A tryptophan stood out in the site on this target, a transposase from Gammaproteobacteria, where it sat on a β-strand that paired with the first strand of a 69-residue minibinder. Every structure and every effect on binding described here was computed, and none was measured.

Target sequence: MKMFLDTSVIYLHKAPVDFRKGINGLSFIVEQNMNLNPFSEALFVFCNRTRDKLKVLYWQRNGFCLWQKRLEKDKFAWPRKMPGKTLSLTEEQWHWLLDGLDIEKIKPHQALNYQSLN

Starting binder: GRRDYFEIEAAPRDRRGRLRTFRVSFYAYPDDEERTFRLSDEFVVTIIFYHNEEYNRANIVAIIVERLR

Backbone model:
Amino acid sequence: MKMFLDTSVIYLHKAPVDFRKGINGLSFIVEQNMNLNPFSEALFVFCNRTRDKLKVLYWQRNGFCLWQKRLEKDKFAWPRKMPGKTLSLTEEQWHWLLDGLDIEKIKPHQALNYQSLN
Amino acid sequence: GRRDYFEIEAAPRDRRGRLRTFRVSFYAYPDDEERTFRLSDEFVVTIIFYHNEEYNRANIVAIIVERLR
Repeated sequence: MKMFLDTSVIYLHKAPVDFRKGINGLSFIVEQNMNLNPFSEALFVFCNRTRDKLKVLYWQRNGFCLWQKRLEKDKFAWPRKMPGKTLSLTEEQWHWLLDGLDIEKIKPHQALNYQSLN
Repeated sequence: GRRDYFEIEAAPRDRRGRLRTFRVSFYAYPDDEERTFRLSDEFVVTIIFYHNEEYNRANIVAIIVERLR
């Protein structure tokens, strides 16, 4: 059973979150602030104020899973300029973010595709 | 090299339906493919990493919690 292989929708919560919150606090944010279903099996992604830690919350069958990645010497390049309180990430954007890359500096080719209807 | 620190909290249900919360912590390197931890006599967790030479960091692609008995 694999939860992350190309089948999950990835939602990013832009505002920093207090990482003393656990599964219940983060699922409350998903419901109340993001207006999304925490049981949808999507990945819900959060960052702390100092940007050195990232948490992922998701529902898997009969329970929540929560994991954290901490960067030793770097900070996540958390998106700030893209509009909205919640972002939907492609799998490629998600992997770039996890690697510490700035997804706002990488131009998506797909955003220009329907401008070619001439 | 470029290692990153992970903490994983998993809350599987045992055979009686009780929620059993476990936490594991570890460092992972870019060429790591998999880690397995015995959580208890009942549970094992396997973590599978994305291996992509372009990104050069360990990234989790699956967390699999299995009941042993």

In the starting model, binder Y5, E7 and E9 made backbone hydrogen bonds with target R70, Q68 and L66. Binder F6, I8, I60 and I63 gathered around the tryptophan, target W67, and binder D4 formed a salt bridge with target K69. All swaps were made in the binder, and each variant was compared with the baseline, the best design up to that point.

The first variant combined A11→Q, Y55→R and A62→S, and computed binding went up sharply. On the first strand, alanine had only grazed the target, whereas glutamine lay against target I23 and made a backbone hydrogen bond with target F64. The loop arginine kept the tyrosine's contacts with target D99 and L101, and binder position 62 stayed marginal. Longer strand pairing was a plausible source of the gain, though no swap was isolated. All three entered the baseline.

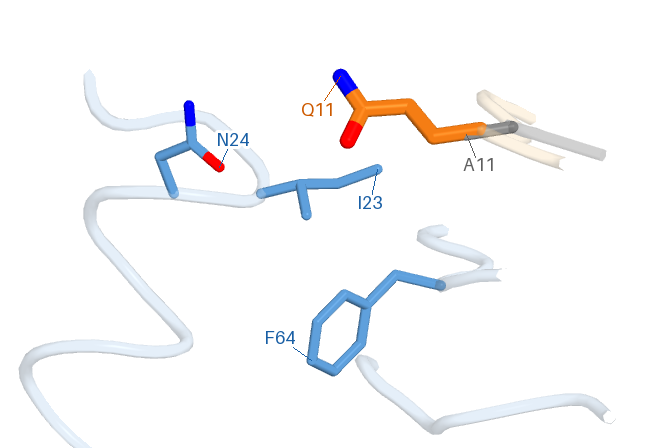
Binder A11→Q beside target I23, N24 and F64, with the old side chain in gray, the new one in orange and target residues in blue. Each close-up shows one of several predicted models, with close polar atoms joined by dashes; some don't hold up in repeat predictions, and the text doesn't count them.

With A10→K alone, predicted affinity decreased steeply. The first-strand alanine had lightly touched target F64 and C65, and the lysine variant could not be placed reliably on the target, leaving no contacts to interpret. The baseline stood.

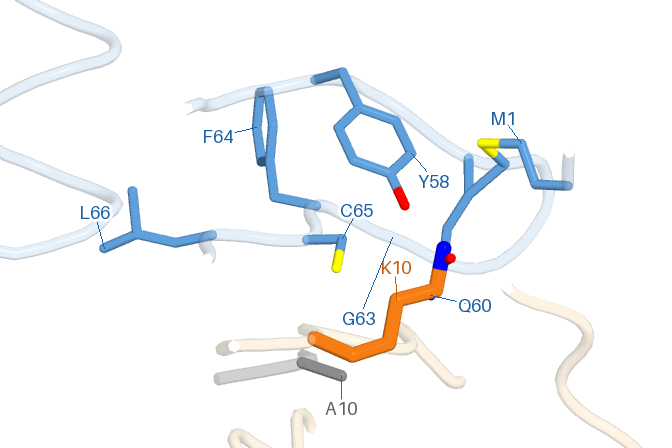
Binder A10→K, laid onto the earlier pose, near target Q60, F64 and C65.

Q11→M with Y27→N ranked far worse and was dropped. Methionine retained both the contact with target I23 and the backbone bond to target F64. On the second strand, asparagine gave up the tyrosine's faint contacts with target R70 and E72. These small differences did not explain so large a fall.

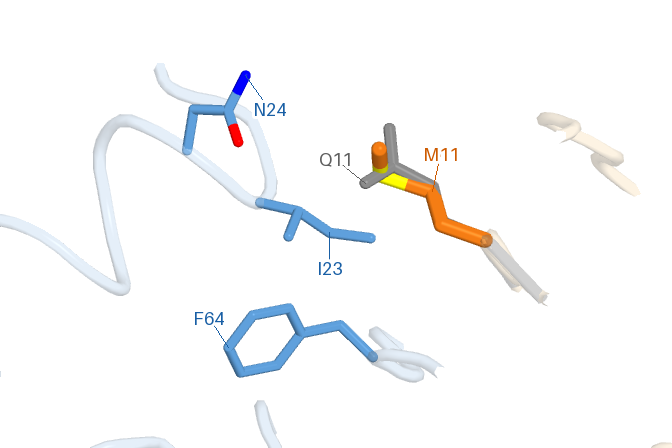
Binder Q11→M with target I23, N24 and F64.

The variant carrying E42→D and I48→T was expected to be a stronger binder and became the baseline. Neither position, one in a loop and one on the fourth strand, had lasting contact with the target before or after. Elsewhere, binder R3 gained a salt bridge with target E72, and binder Y27 a hydrogen bond to target R70, so the benefit was presumably indirect.

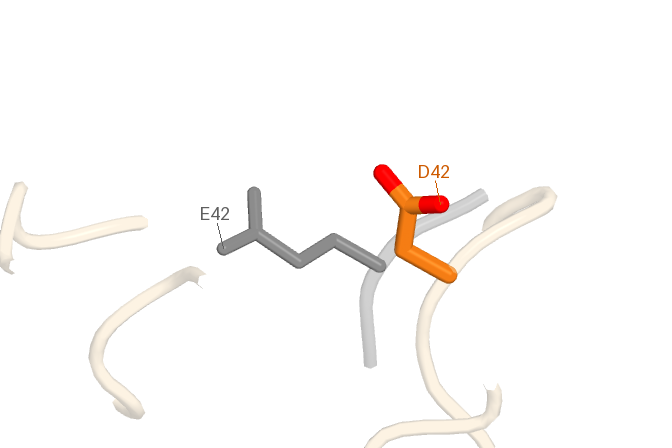
Binder E42→D, with no target residue close enough to be drawn.

F6→W sent computed binding far down, so phenylalanine stayed. Both rings rested against target W67 and K69 from the first strand, but with tryptophan present, binder I60 lost its contact with target W67. The larger ring may have crowded the hydrophobic cluster.

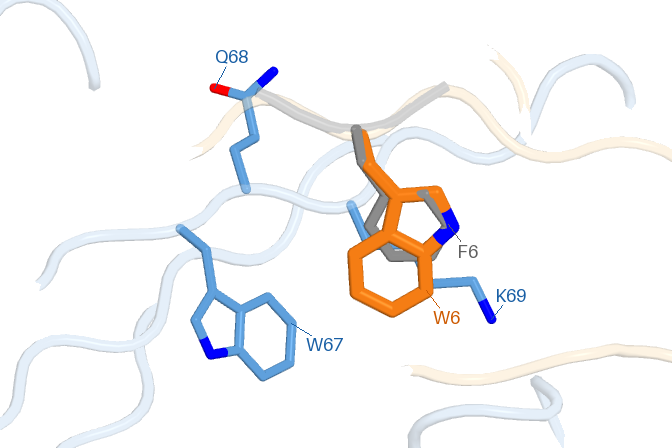
Binder F6→W with target W67, Q68 and K69.

Pairing E9→Y with I64→F produced a large decrease in predicted affinity, and neither was kept. Tyrosine preserved the backbone bond to target L66, but lay against that residue instead of target I23. Binder position 64, on the fifth strand, only skimmed the target with either side chain. Leaving target I23 may have been costly, although the two swaps could not be separated.

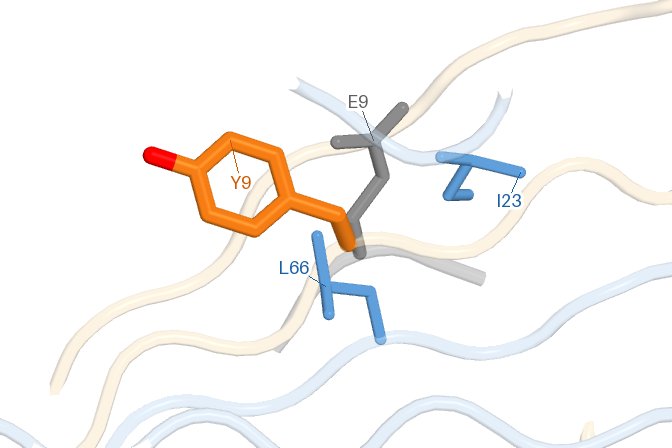
Binder E9→Y with target I23 and L66.

P12→V ranked better and was carried forward. Proline had made no lasting contact, and valine merely brushed target M1. Next door, however, binder Q11 gained contact with target G63 and a further hydrogen bond to the backbone of target F64. The salt bridge to target E72 also passed from binder R3 to R2. Proline suits β-strands poorly and valine suits them well, so this end of the first strand may have settled closer to its partner.

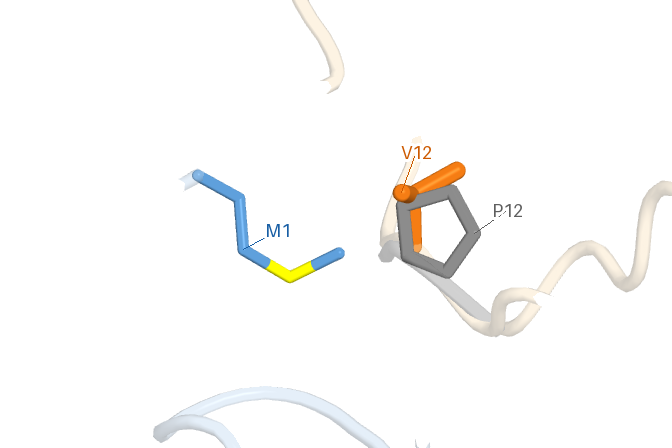
Binder P12→V with target M1.

When D4→F and S62→A were made together, computed binding went down heavily, and both were discarded. The first-strand aspartate had paired with the positive charge of target K69, while the fifth-strand serine had hardly reached target F4. The variant had no dependable pose. Phenylalanine cannot form a salt bridge, which offered a likely but unconfirmed reason.

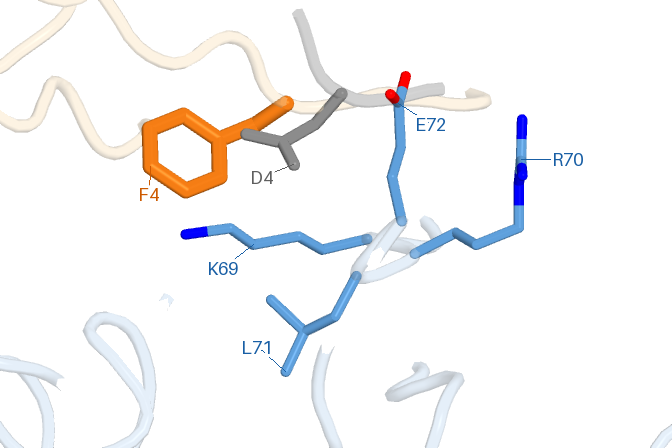
Binder D4→F with target K69, R70, L71 and E72.

Q11→L was expected to give a much weaker binder, and glutamine remained. Leucine held the backbone pairing with target F64, but lost the additional hydrogen bond and the packing against target I23, G63 and F64. Polar contacts also shifted elsewhere. Glutamine's slender stem and hydrogen-bonding tip seemed to fit this spot as a branched hydrocarbon could not.

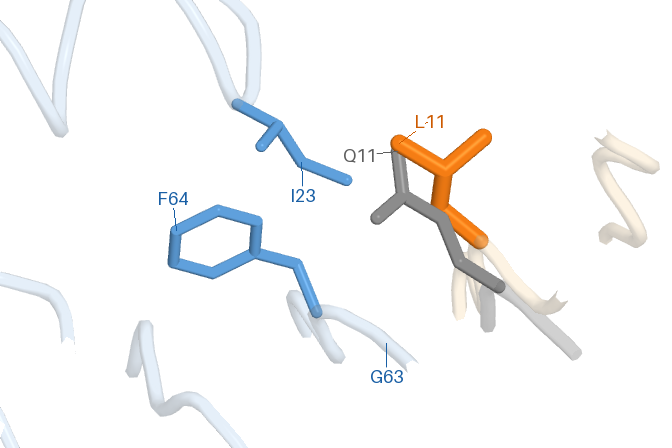
Binder Q11→L with target I23, G63 and F64.

After F6→I, predicted affinity was essentially unchanged, and the baseline was retained. Isoleucine still lay against target K69 but no longer reached target W67, while binder Y50 gained contact with target H95. An aromatic ring was apparently dispensable here, consistent with excess bulk having been tryptophan's problem.

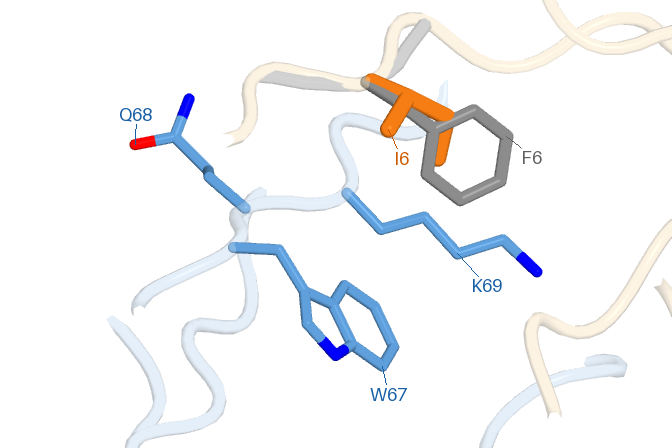
Binder F6→I with target W67, Q68 and K69.

The triple swap Y5→D, N59→D and V61→M ranked far worse and was set aside. Binder D5 kept its backbone bond to target R70 and added a salt bridge to it. On the fifth strand, binder M61 reached target L5, and binder D59 traded hydrogen bonds to target K69 and D99 for a salt bridge with that lysine. This put its negative charge next to target D99, and binder R57 also lost its salt bridge with target D74. Repulsion may have outweighed the new charge pairs, though no single swap could be blamed.

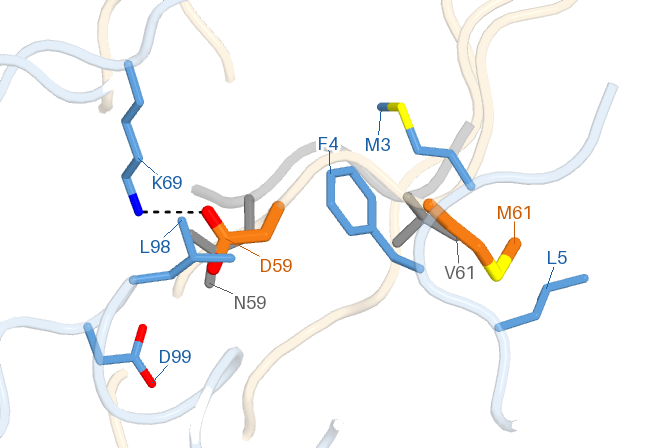
Binder N59→D and V61→M with target L5, K69, L98 and D99.

R13→H left computed binding about level and was not adopted. At the end of the first strand, arginine had leaned on target N62, whereas histidine hydrogen-bonded to that residue's backbone. One peripheral contact seemed to stand in for the other.

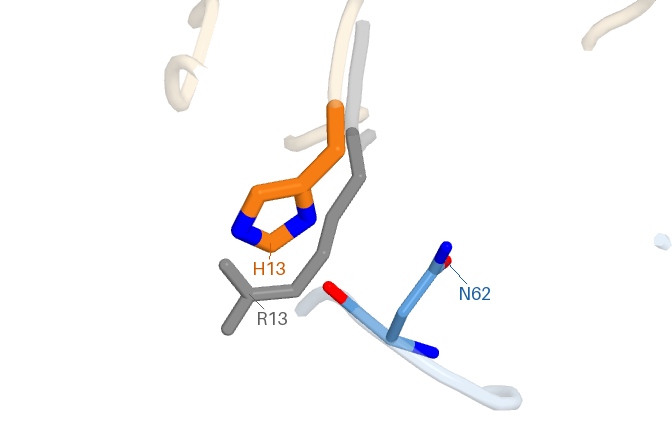
Binder R13→H with target N62.

With I60→V and V65→A, both on the fifth strand, predicted affinity decreased, and the baseline held. Binder V60 still met target W67. Binder A65, however, lost the backbone hydrogen bond and most of the contact that valine had made with target M1. Trimming these side chains may have loosened the strand's hold on the target.

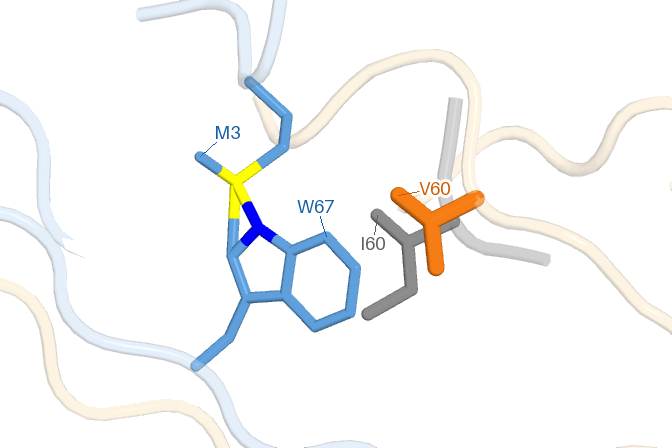
Binder I60→V with target M3 and W67.

A10→K was then combined with V61→W, and computed binding went up. Valine had scarcely touched target F4, but the broad tryptophan ring lay against target K2 and L5. Lysine now rested on target C65, and binder R13 gained a hydrogen bond to the backbone of target N62. Since lysine alone had fared badly, tryptophan was the likelier contributor, but the baseline had changed in between, leaving the credit uncertain. Both swaps were kept.

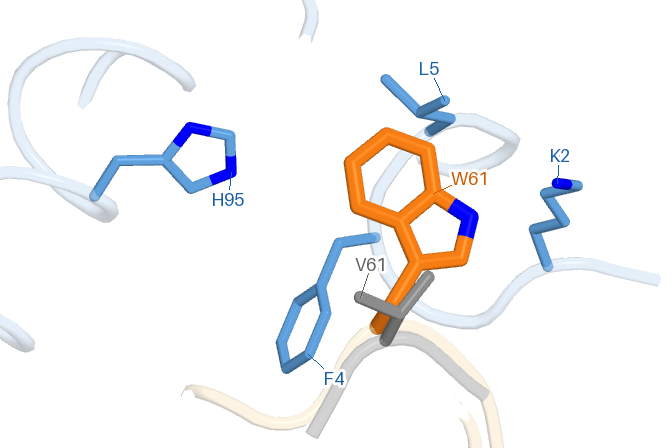
Binder V61→W with target K2, F4, L5 and H95.

A variant with Q11→Y and Y27→F was expected to be a far weaker binder and went no further. Tyrosine kept the contacts with target I23 and G63 and the backbone pairing, but lost glutamine's packing and extra hydrogen bond at target F64. Binder R13 also lost its bond to target N62, while binder position 27 stayed at the fringe. This again suggested a preference for glutamine, though the hydroxyl removed by the second swap might also have mattered.

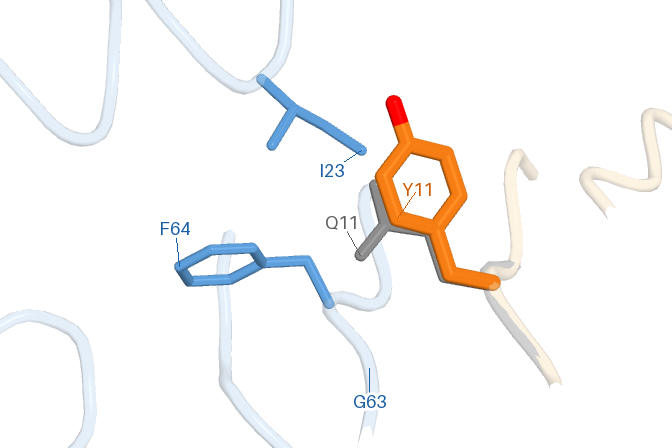
Binder Q11→Y with target I23, G63 and F64.

N52→K ranked about the same as the baseline, which kept its asparagine. That loop residue had hydrogen-bonded to target D99, and lysine found no lasting partner. Either the bond mattered little, or new contacts from binder D4 and R57 around target L71 made up for it.

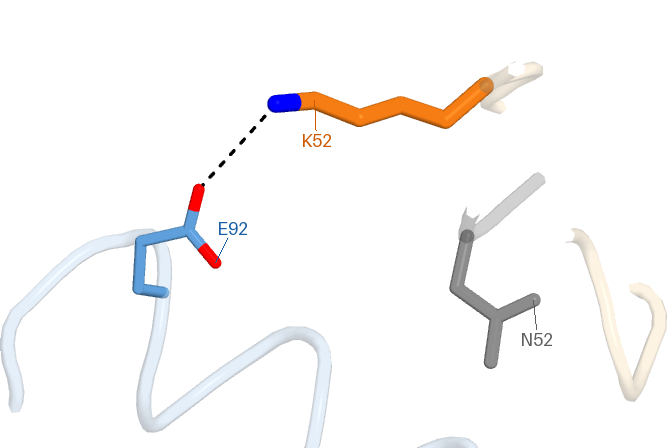
Binder N52→K near target E92, with the old binder laid onto the new pose.

E9→V together with I60→M decreased predicted affinity greatly, and both were rejected. Valine maintained the backbone bond to target L66 but lost contact with target I23. Methionine gave up the isoleucine's packing against target M3 and W67. Two hydrophobic patches thus lost a partner at once, and either loss could have caused the fall.

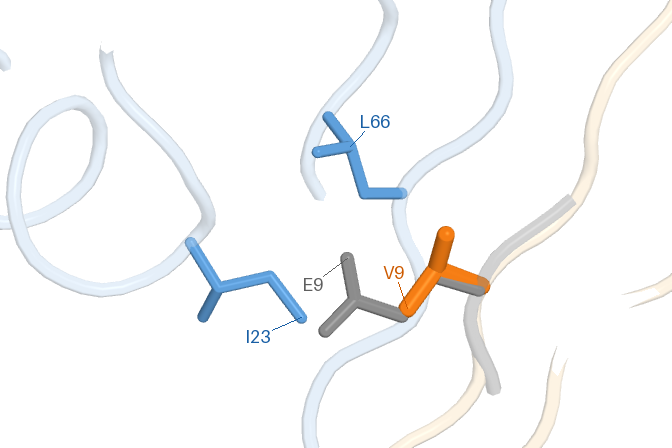
Binder E9→V with target I23 and L66.

The best design overall carried A10→K, A11→Q, P12→V, E42→D, I48→T, Y55→R, V61→W and A62→S. It ranked far better than the start, and its interface was predicted with confidence.

Final binder: GRRDYFEIEKQVRDRRGRLRTFRVSFYAYPDDEERTFRLSDDFVVTITFYHNEERNRANIWSIIVERLR

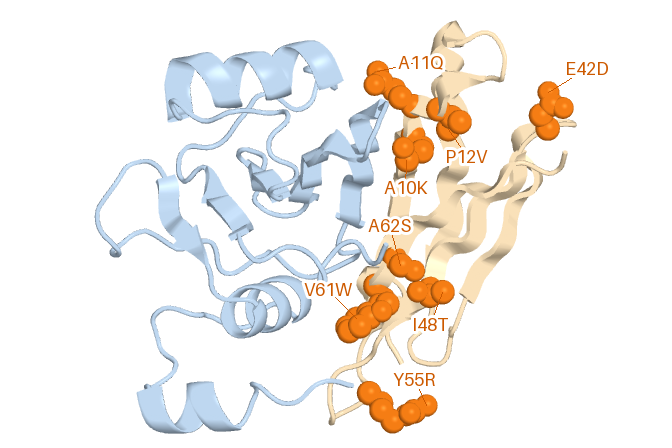
The whole final complex, with the target in pale blue, the binder in pale orange and the side chains that differ from the start as orange spheres.

Taken together, the predictions favored a binder strand paired through positions 5, 7, 9 and 11 with the backbone of target R70, Q68, L66 and F64. They preferred glutamine at binder position 11, where it both packed and hydrogen-bonded, and valine over proline at 12. Around target W67 and M3, the favored design had a hydrophobic cluster of binder I8, I60 and I63, with phenylalanine or isoleucine acceptable at 6. On the less certain evidence of combined swaps, the predictions also favored binder E9 against target I23, binder W61 against target K2 and L5, binder V65 beside target M1, an acidic binder D4 facing target K69, and a neutral, polar binder N59 between target K69 and D99. They argued against tryptophan at binder position 6 and leucine at 11 and, more tentatively, against trimming the fifth strand's hydrophobic side chains or placing a negative charge beside target D99.